Designing a minibinder against an SMI1/KNR4 family protein

The surface this binder covers on its target, an SMI1/KNR4 family protein from Pseudomonadota, is made of short helices and loops, with nonpolar side chains set among many acidic ones. The 88-residue binder meets it mainly through its first and third helices. All structures and binding effects here are predicted by computation, not measured in a laboratory.

Target sequence: MIIGNPLEIAIQLEYVIDYCSPSGFFNFVINDKLIPGKGVDTDLFVVIASLKESVNWYLQNEPKDIGDIKLESMDFSEGAPDNIIFLDCCELSDHGCVFWLGFDGDEERLFYSTDYEKTIQEQRYPKGTIANLINSLPNSFDLKINRINDDITNTEIIS

Starting binder: MKRKKKFKFKFRFLKDEMLKVFSIVAFLLEEGVIDKEEAKQLVSEAFEAFNKVALKLPGDDEELKEEVERAPEQMKSIYNKAIDYIDN

Co-folded model of the target and the binder:
Amino acid sequence: MIIGNPLEIAIQLEYVIDYCSPSGFFNFVINDKLIPGKGVDTDLFVVIASLKESVNWYLQNEPKDIGDIKLESMDFSEGAPDNIIFLDCCELSDHGCVFWLGFDGDEERLFYSTDYEKTIQEQRYPKGTIANLINSLPNSFDLKINRINDDITNTEIIS
Amino acid sequence: MKRKKKFKFKFRFLKDEMLKVFSIVAFLLEEGVIDKEEAKQLVSEAFEAFNKVALKLPGDDEELKEEVERAPEQMKSIYNKAIDYIDN
């Protein structure tokens, strides 16, 4: 299941394991890449709740605009720089994937790493893109596993 | 400094573990094993336990105490959303 616009930024959710809370795969889709893109299950309730809390908590605290400060001049070694929001993805960080959000006027600056913060990358989006994407994530208990055959499932929202 | 980063990692770990407990409570509620009052009680007890531990993480470090003042609000926000979920 794809949420958002995969030509811009999206999230892939797959509910695969039904033995406690809904568990499965959670990936950001950025520039045609799945991040983390590793077939490792995670608790979807935890990841979704943590992401929503992270983005809403920092937005309520009204972080200041960081402008077009160059990524090369930013220091992430002590955690998120001032006015940059840490997007807590829980278990995704165990695979070296870490995400942050900053603002530059009518744009959002998404900063991310896939290699345990050894390198930081940046992608720009229209203002509201990341917050709206995260806040559009479903309640994990509204997901169901639709089994097509012994080897193939898909994820649906209970309606 | 390394000390600040280690504190933030420990706090994030506690928050993640609390959310995992809430995930289990939500599962038990959806399965009908517990009712809403039992679910709210379990969530409240988990929040109190994890929040108490989080408040002790800085010890006597004044700089880390400032960080922790914001952490209880974050934990409480998650708790309040869990209560709203159960009542929904």
């Amino acid at each position: 299941m794809i949420i958002g616009n995969p030509l811009e930024i999206a999230i892939q959710l797959e509910y695969v394991i039904d033995y406690c809370s809904p568990s499965g795969f959670f990936n950001f889709v950025i520039n045609d890449k799945l991040i983390p893109g590793k077939g490792v299950d995670t608790d979807l309730f935890v990841v979704i709740a943590s992401l929503k809390e992270s983005v809403n908590w920092y937005l309520q605290n009204e972080p200041k605009d960081i402008g077009d400060i160059k990524l090369e001049s930013m220091d992430f070694s002590e955690g998120a720089p001032d006015n940059i929001i840490f997007l807590d993805c829980c278990e995704l960080s165990d695979h070296g994937c870490v995400f942050w959000l900053g603002f530059d006027g009518d744009e959002e600056r998404l900063f991310y790493s896939t290699d345990y913060e050894k390198t930081i990358q940046e992608q720009r989006y229209p203002k509201g893109t990341i917050a709206n994407l995260i806040n559009s994530l479903p309640n994990s208990f509204d997901l169901k596993i639709n089994r097509i055959n012994d080897d193939i499932t898909n994820t649906e929202i209970i309606s | 400094m390394k000390r600040k980063k280690k504190f933030k990692f420990k706090f994030r770990f506690l928050k993640d573990e609390m959310l995992k407990v809430f995930s289990i409570v939500a599962f038990l509620l959806e399965e009908g094993v517990i009712d809403k009052e039992e679910a709210k009680q379990l969530v409240s007890e988990a929040f109190e336990a994890f929040n108490k531990v989080a408040l002790k993480l800085p010890g006597d470090d004044e700089e880390l105490k400032e960080e922790v003042e914001r952490a209880p609000e974050q934990m409480k926000s998650i708790y309040n959303k869990a209560i709203d979920y159960i009542d929904n």

Each step makes a replacement in the binder and is compared with the baseline, the best design so far.

Q: Binder Lys5, in the first helix, touches target Ser77 and forms a salt bridge with target Glu117. What does Lys5→Leu do?

A: It is predicted to be very harmful, leaving no reliable bound structure. Leucine has no charge to offer the glutamate, which may account for the loss.

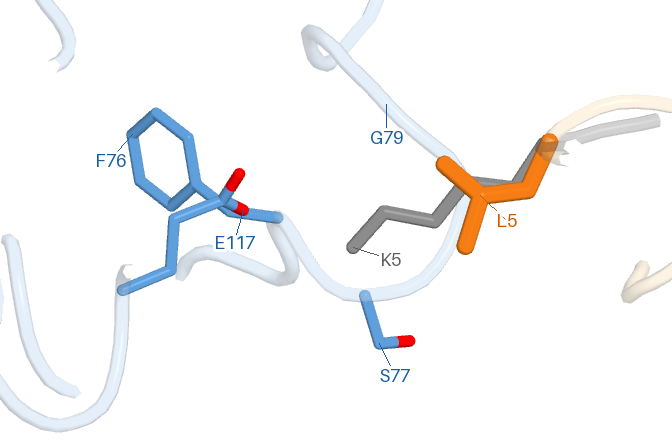
Lys5→Leu overlaid on the baseline pose near target Ser77 and Glu117, with the old side chain gray, the new one orange and target residues blue. In every panel, a dashed line is a polar contact in that particular model; the text follows the consensus of the predictions, so the two can differ.

Q: Glu30, also in the first helix, rests against target Phe141. How does Glu30→Leu fare?

A: The change is predicted to be neutral and is not kept. Leucine touches the same ring, while binder Leu19 gains target Ala49 and binder Ser23 loses its hydrogen bond to target Asp43. Removing the charge is apparently not enough to help.

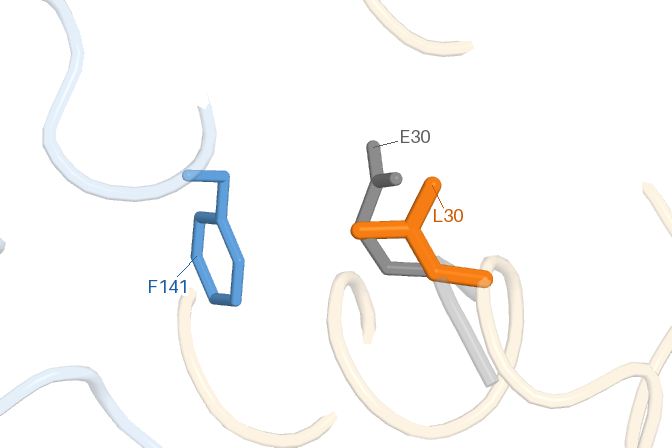
Glu30→Leu beside target Phe141.

Q: Leu19, midway along the first helix, lies against target Val46 and Ser50. What follows from Leu19→Asn?

A: A large predicted loss follows, and the binder cannot be placed with confidence. A polar amide is probably a poor cover for the nonpolar valine.

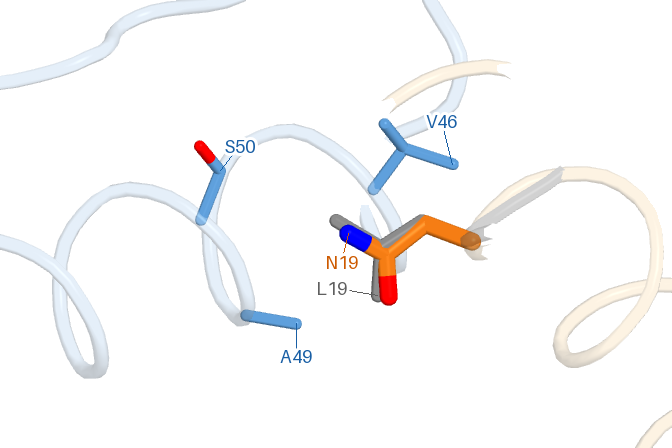
Leu19→Asn overlaid on the baseline pose near target Val46, Ala49 and Ser50.

Q: What about Glu30→Val, at the position that meets target Phe141?

A: This variant is expected to be a stronger binder and becomes the baseline. Valine keeps the contact with Phe141, while binder Gln74 eases away from target Glu53. A compact nonpolar group may suit the ring, though the contacts do not show why valine outperforms leucine.

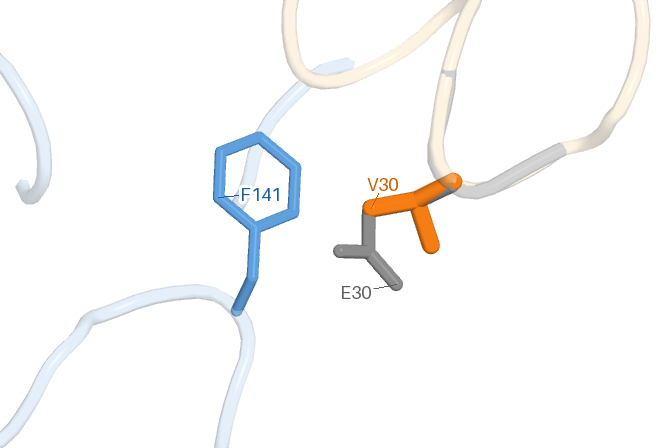
Glu30→Val beside target Phe141.

Q: How does Leu19→His affect the position facing target Val46 and Ser50?

A: It is predicted to be strongly deleterious, and no dependable complex emerges. Histidine and asparagine differ in shape but are both polar, suggesting a need for a nonpolar side chain here.

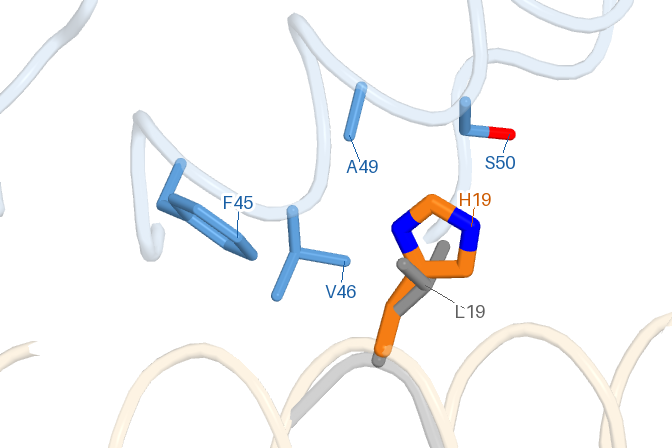
Leu19→His overlaid on the baseline pose near target Phe45, Val46, Ala49 and Ser50.

Q: Phe27, in the first helix, contacts target Cys20, Ser21 and Phe141. What is the effect of Phe27→Ile?

A: The variant is expected to be a far weaker binder, with no well-defined placement. Isoleucine is nonpolar too, but probably lacks the reach and flat face to span these residues.

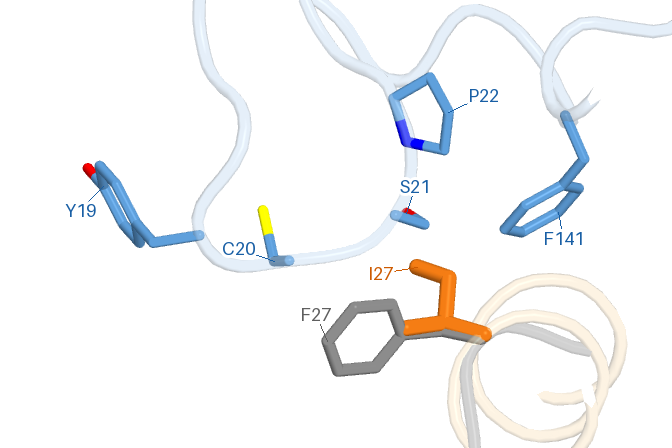
Phe27→Ile overlaid on the baseline pose near target Cys20, Ser21 and Phe141.

Q: And Phe27→Ser, replacing the same ring next to target Cys20, Ser21 and Phe141?

A: This is a large predicted loss, and the bound arrangement becomes uncertain. Small, polar serine would presumably leave most of the ring's space empty.

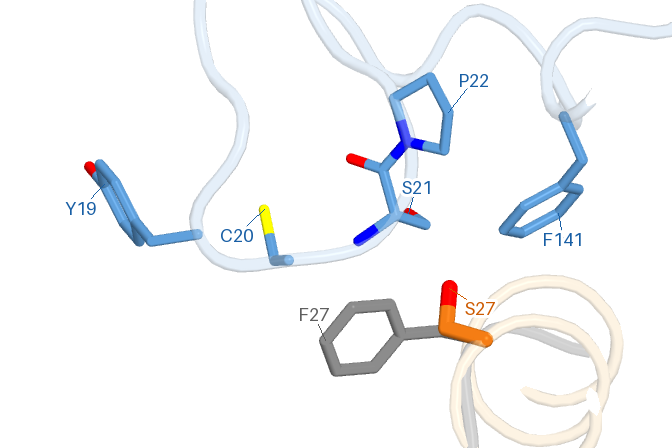
Phe27→Ser overlaid on the baseline pose near target Cys20, Ser21 and Phe141.

Q: The baseline's Val30 touches target Phe141. What does Val30→Asp do?

A: It is predicted to be very harmful, with no trustworthy model of the complex. Glutamate was tolerated here, so charge alone is not the explanation. The shorter aspartate may hold its charge too near the ring, and it is also a poorer helix former.

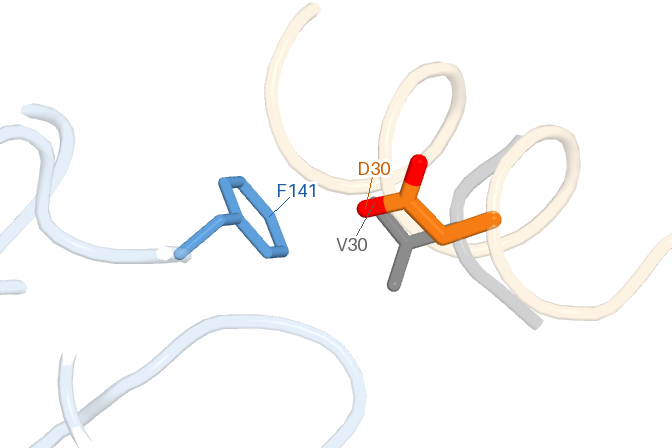
Val30→Asp beside target Phe141.

Q: Lys5 still pairs with target Glu117. How does Lys5→Trp compare?

A: A much weaker binder is expected. Tryptophan only grazes target Ser77, and the salt bridge is gone. Together with the leucine result, this suggests that nonpolar bulk cannot stand in for a flexible, positive side chain here.

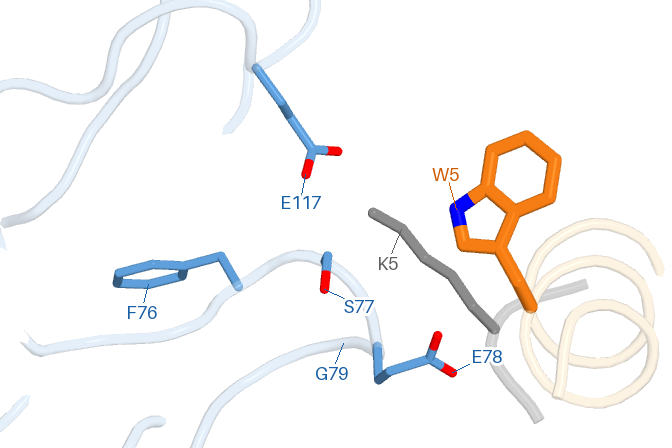
Lys5→Trp near target Ser77, Glu78 and Glu117.

Q: Phe27→Tyr adds a hydroxyl to the ring that meets target Cys20, Ser21 and Phe141. What happens?

A: The replacement is predicted to be harmful, though less so than isoleucine or serine. Tyrosine keeps Cys20 and Phe141 but loses Ser21. The ring seems to preserve much of the fit, while the hydroxyl may be hard to accommodate.

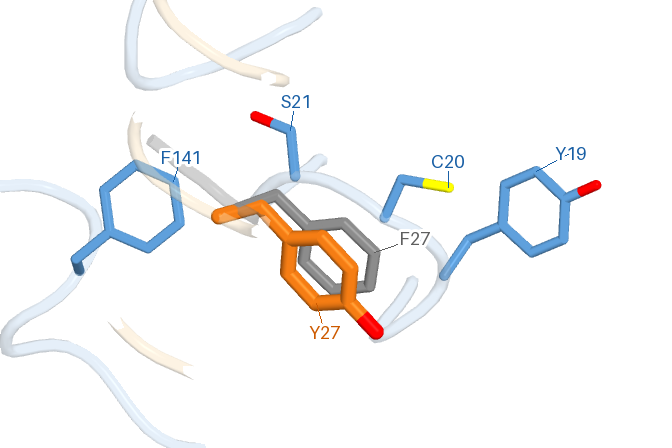
Phe27→Tyr near target Tyr19, Cys20, Ser21 and Phe141.

Q: In the baseline, Lys81 of the third helix forms a salt bridge with target Glu53. What comes of Lys81→Asn?

A: The result is a predicted loss. Short, uncharged asparagine hardly reaches Glu53, and the missing charge pair is a likely cause. Elsewhere, binder Phe22 settles against target Phe45, and binder Ser23 loses its hydrogen bond to target Ser21.

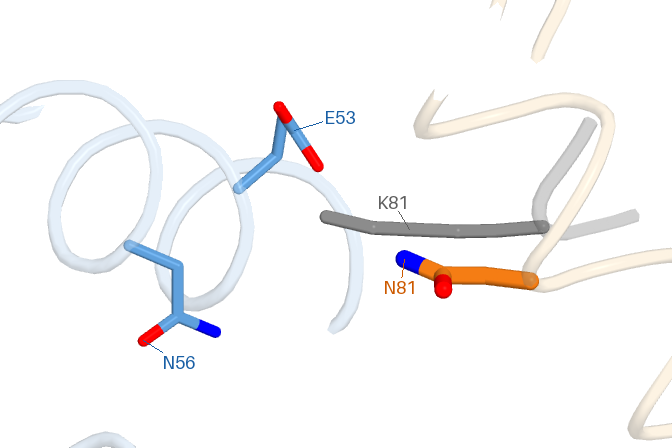
Lys81→Asn near target Glu53 and Asn56.

Q: Ser23, in the first helix, hydrogen-bonds to target Ser21 and Asp43 and touches target Phe45. What does Ser23→His do?

A: It is predicted to be strongly deleterious, leaving the binder without a clear position. Histidine can form hydrogen bonds too, but its ring is probably too large for this spot.

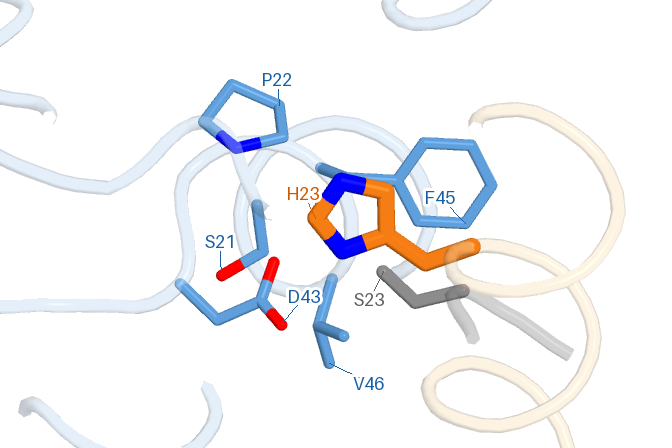
Ser23→His near target Ser21, Asp43 and Phe45.

Q: Neighboring Phe22 makes only slight contact with target Phe45 in the baseline. How does Phe22→Tyr fare?

A: The predicted loss is large, and no convincing complex forms. So light a contact does not explain this. The hydroxyl might end up buried without a partner, or disturb the binder's own packing.

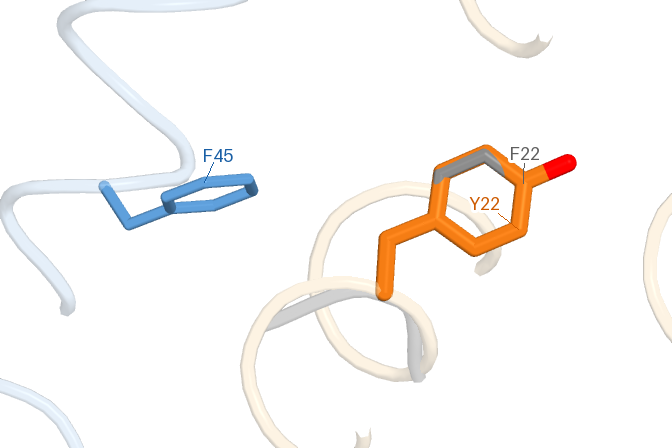
Phe22→Tyr overlaid on the baseline pose beside target Phe45.

Q: Gln74, in the third helix, just brushes target Glu53. What is the effect of Gln74→Ile?

A: It is predicted to be harmless but no improvement, so the baseline stays. Isoleucine rests against target Trp57, while binder Lys5 loses its salt bridge to target Glu117. The two changes may offset each other.

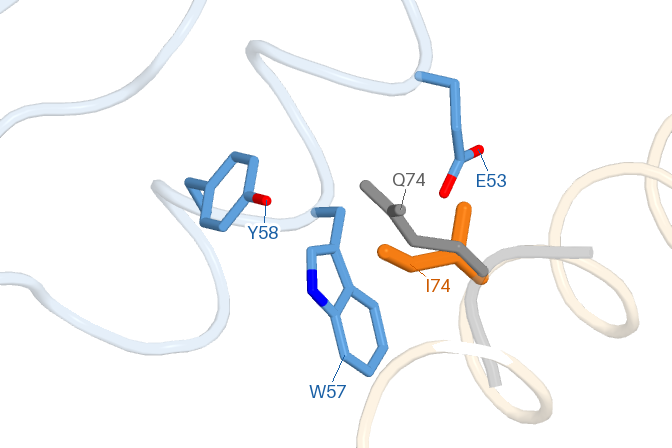
Gln74→Ile near target Glu53, Trp57 and Tyr58.

Q: Lys15, in the first helix, hydrogen-bonds to target Ser50 and forms a salt bridge with target Asp88. What follows from Lys15→Arg?

A: The variant is expected to be a far weaker binder, and its placement is unresolved. The charge is unchanged, so shape is the likely issue: arginine's broad tip may not fit where lysine's small amino group does.

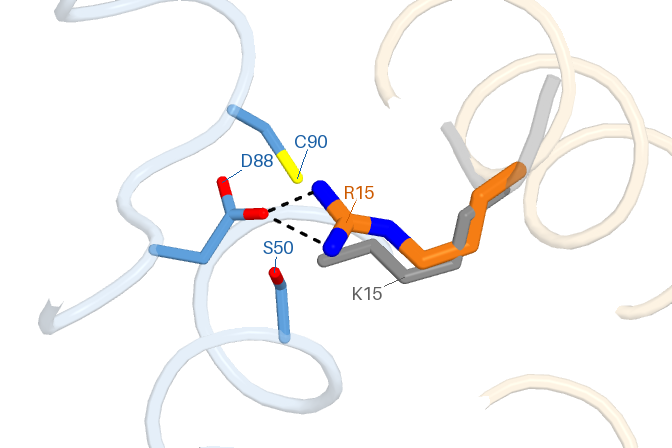
Lys15→Arg near target Ser50, Asp88 and Cys90.

Q: Next door, Asp16 touches target Cys90 and sits close to the like-charged target Asp88. What does Asp16→Arg do?

A: It is predicted to be beneficial and joins Val30 in the baseline. Arginine lies along target Cys90 and Glu91, hydrogen-bonds to the Cys90 backbone and forms a salt bridge with target Asp94. Trading repulsion for attraction probably drives the gain. Binder Lys15, Leu19 and Phe22 also add contacts, while binder Ser23 loses its bond to target Ser21 and binder Phe27 slips off target Phe141.

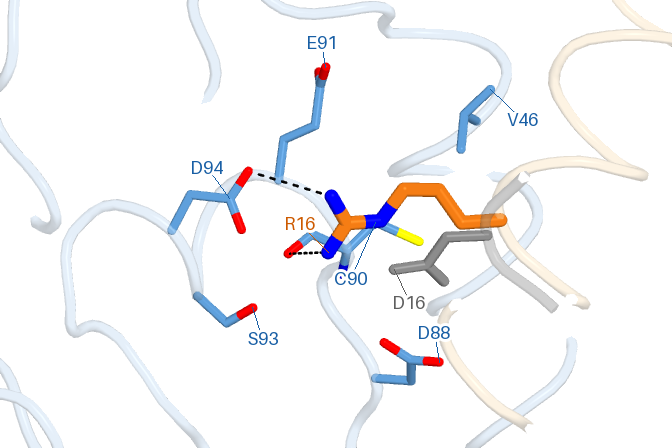
Asp16→Arg near target Asp88, Cys90, Glu91 and Asp94.

Q: Pro58, in the second helix, has no lasting contact with the target. What about Pro58→Ala?

A: This is predicted to be deleterious. Alanine makes no steady contact either, so the interface offers no explanation. Proline's rigidity may help set the binder's shape.

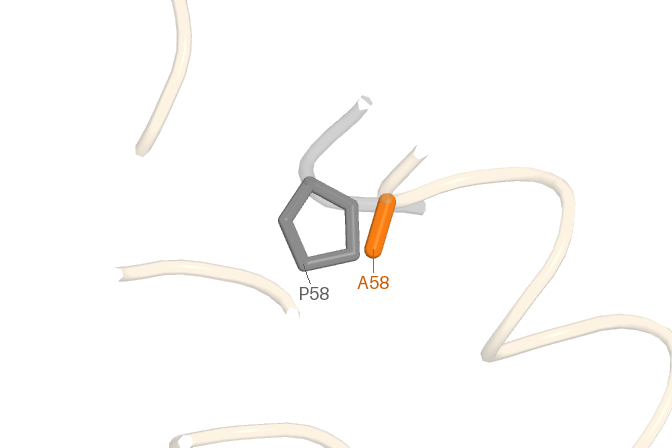
Pro58→Ala, with no target residue close enough to be drawn.

Q: Ala82, in the third helix, touches target Phe141. How does Ala82→Val compare?

A: It gives a predicted gain and is kept. Valine leans on target Phe45, and binder Phe27 regains target Ser21 and Phe141, although contacts with target Val46, Ala49 and Ile145 are lost elsewhere. The larger side chain probably fills the space by the target's phenylalanines more snugly.

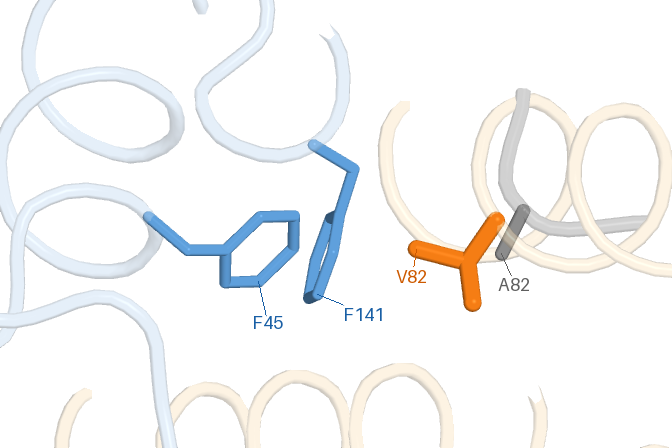
Ala82→Val near target Phe45 and Phe141.

The best design overall carries Asp16→Arg/Glu30→Val/Ala82→Val. It is expected to be a much stronger binder than the starting design, and its interface is modelled with confidence.

Final binder: MKRKKKFKFKFRFLKREMLKVFSIVAFLLVEGVIDKEEAKQLVSEAFEAFNKVALKLPGDDEELKEEVERAPEQMKSIYNKVIDYIDN

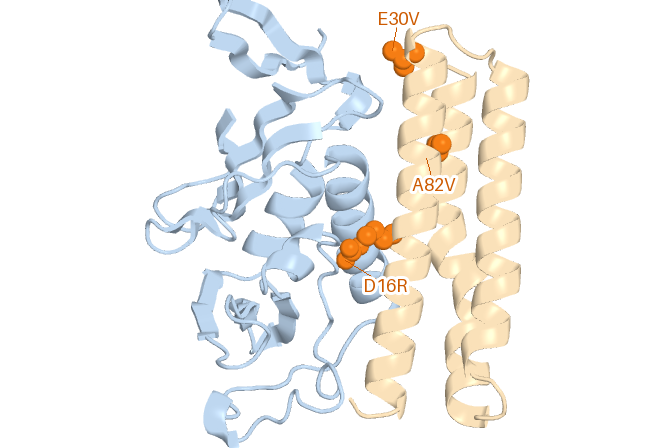
The final complex, with the target pale blue, the binder pale orange and the side chains that differ from the start as orange spheres.

Against the target's nonpolar patch of Phe45, Val46 and Phe141, the predictions favor closely fitted nonpolar side chains: leucine at binder position 19, phenylalanine at 22 and 27, and valine at 30 and 82. A small serine at 23 suits the spot beside target Asp43. For the surrounding acidic residues, they favor positive partners: binder Lys5 for target Glu117, Lys15 for target Asp88, Arg16 for target Asp94 and Lys81 near target Glu53.

They disfavor polar residues at binder position 19, aspartate at 16 or 30, bulk at 23, nonpolar residues at 5, and alanine in place of Pro58. Even close relatives, such as tyrosine at 22 or 27 and arginine at 15, are predicted to be harmful, so this target appears to want the matching shape as well as the matching chemistry.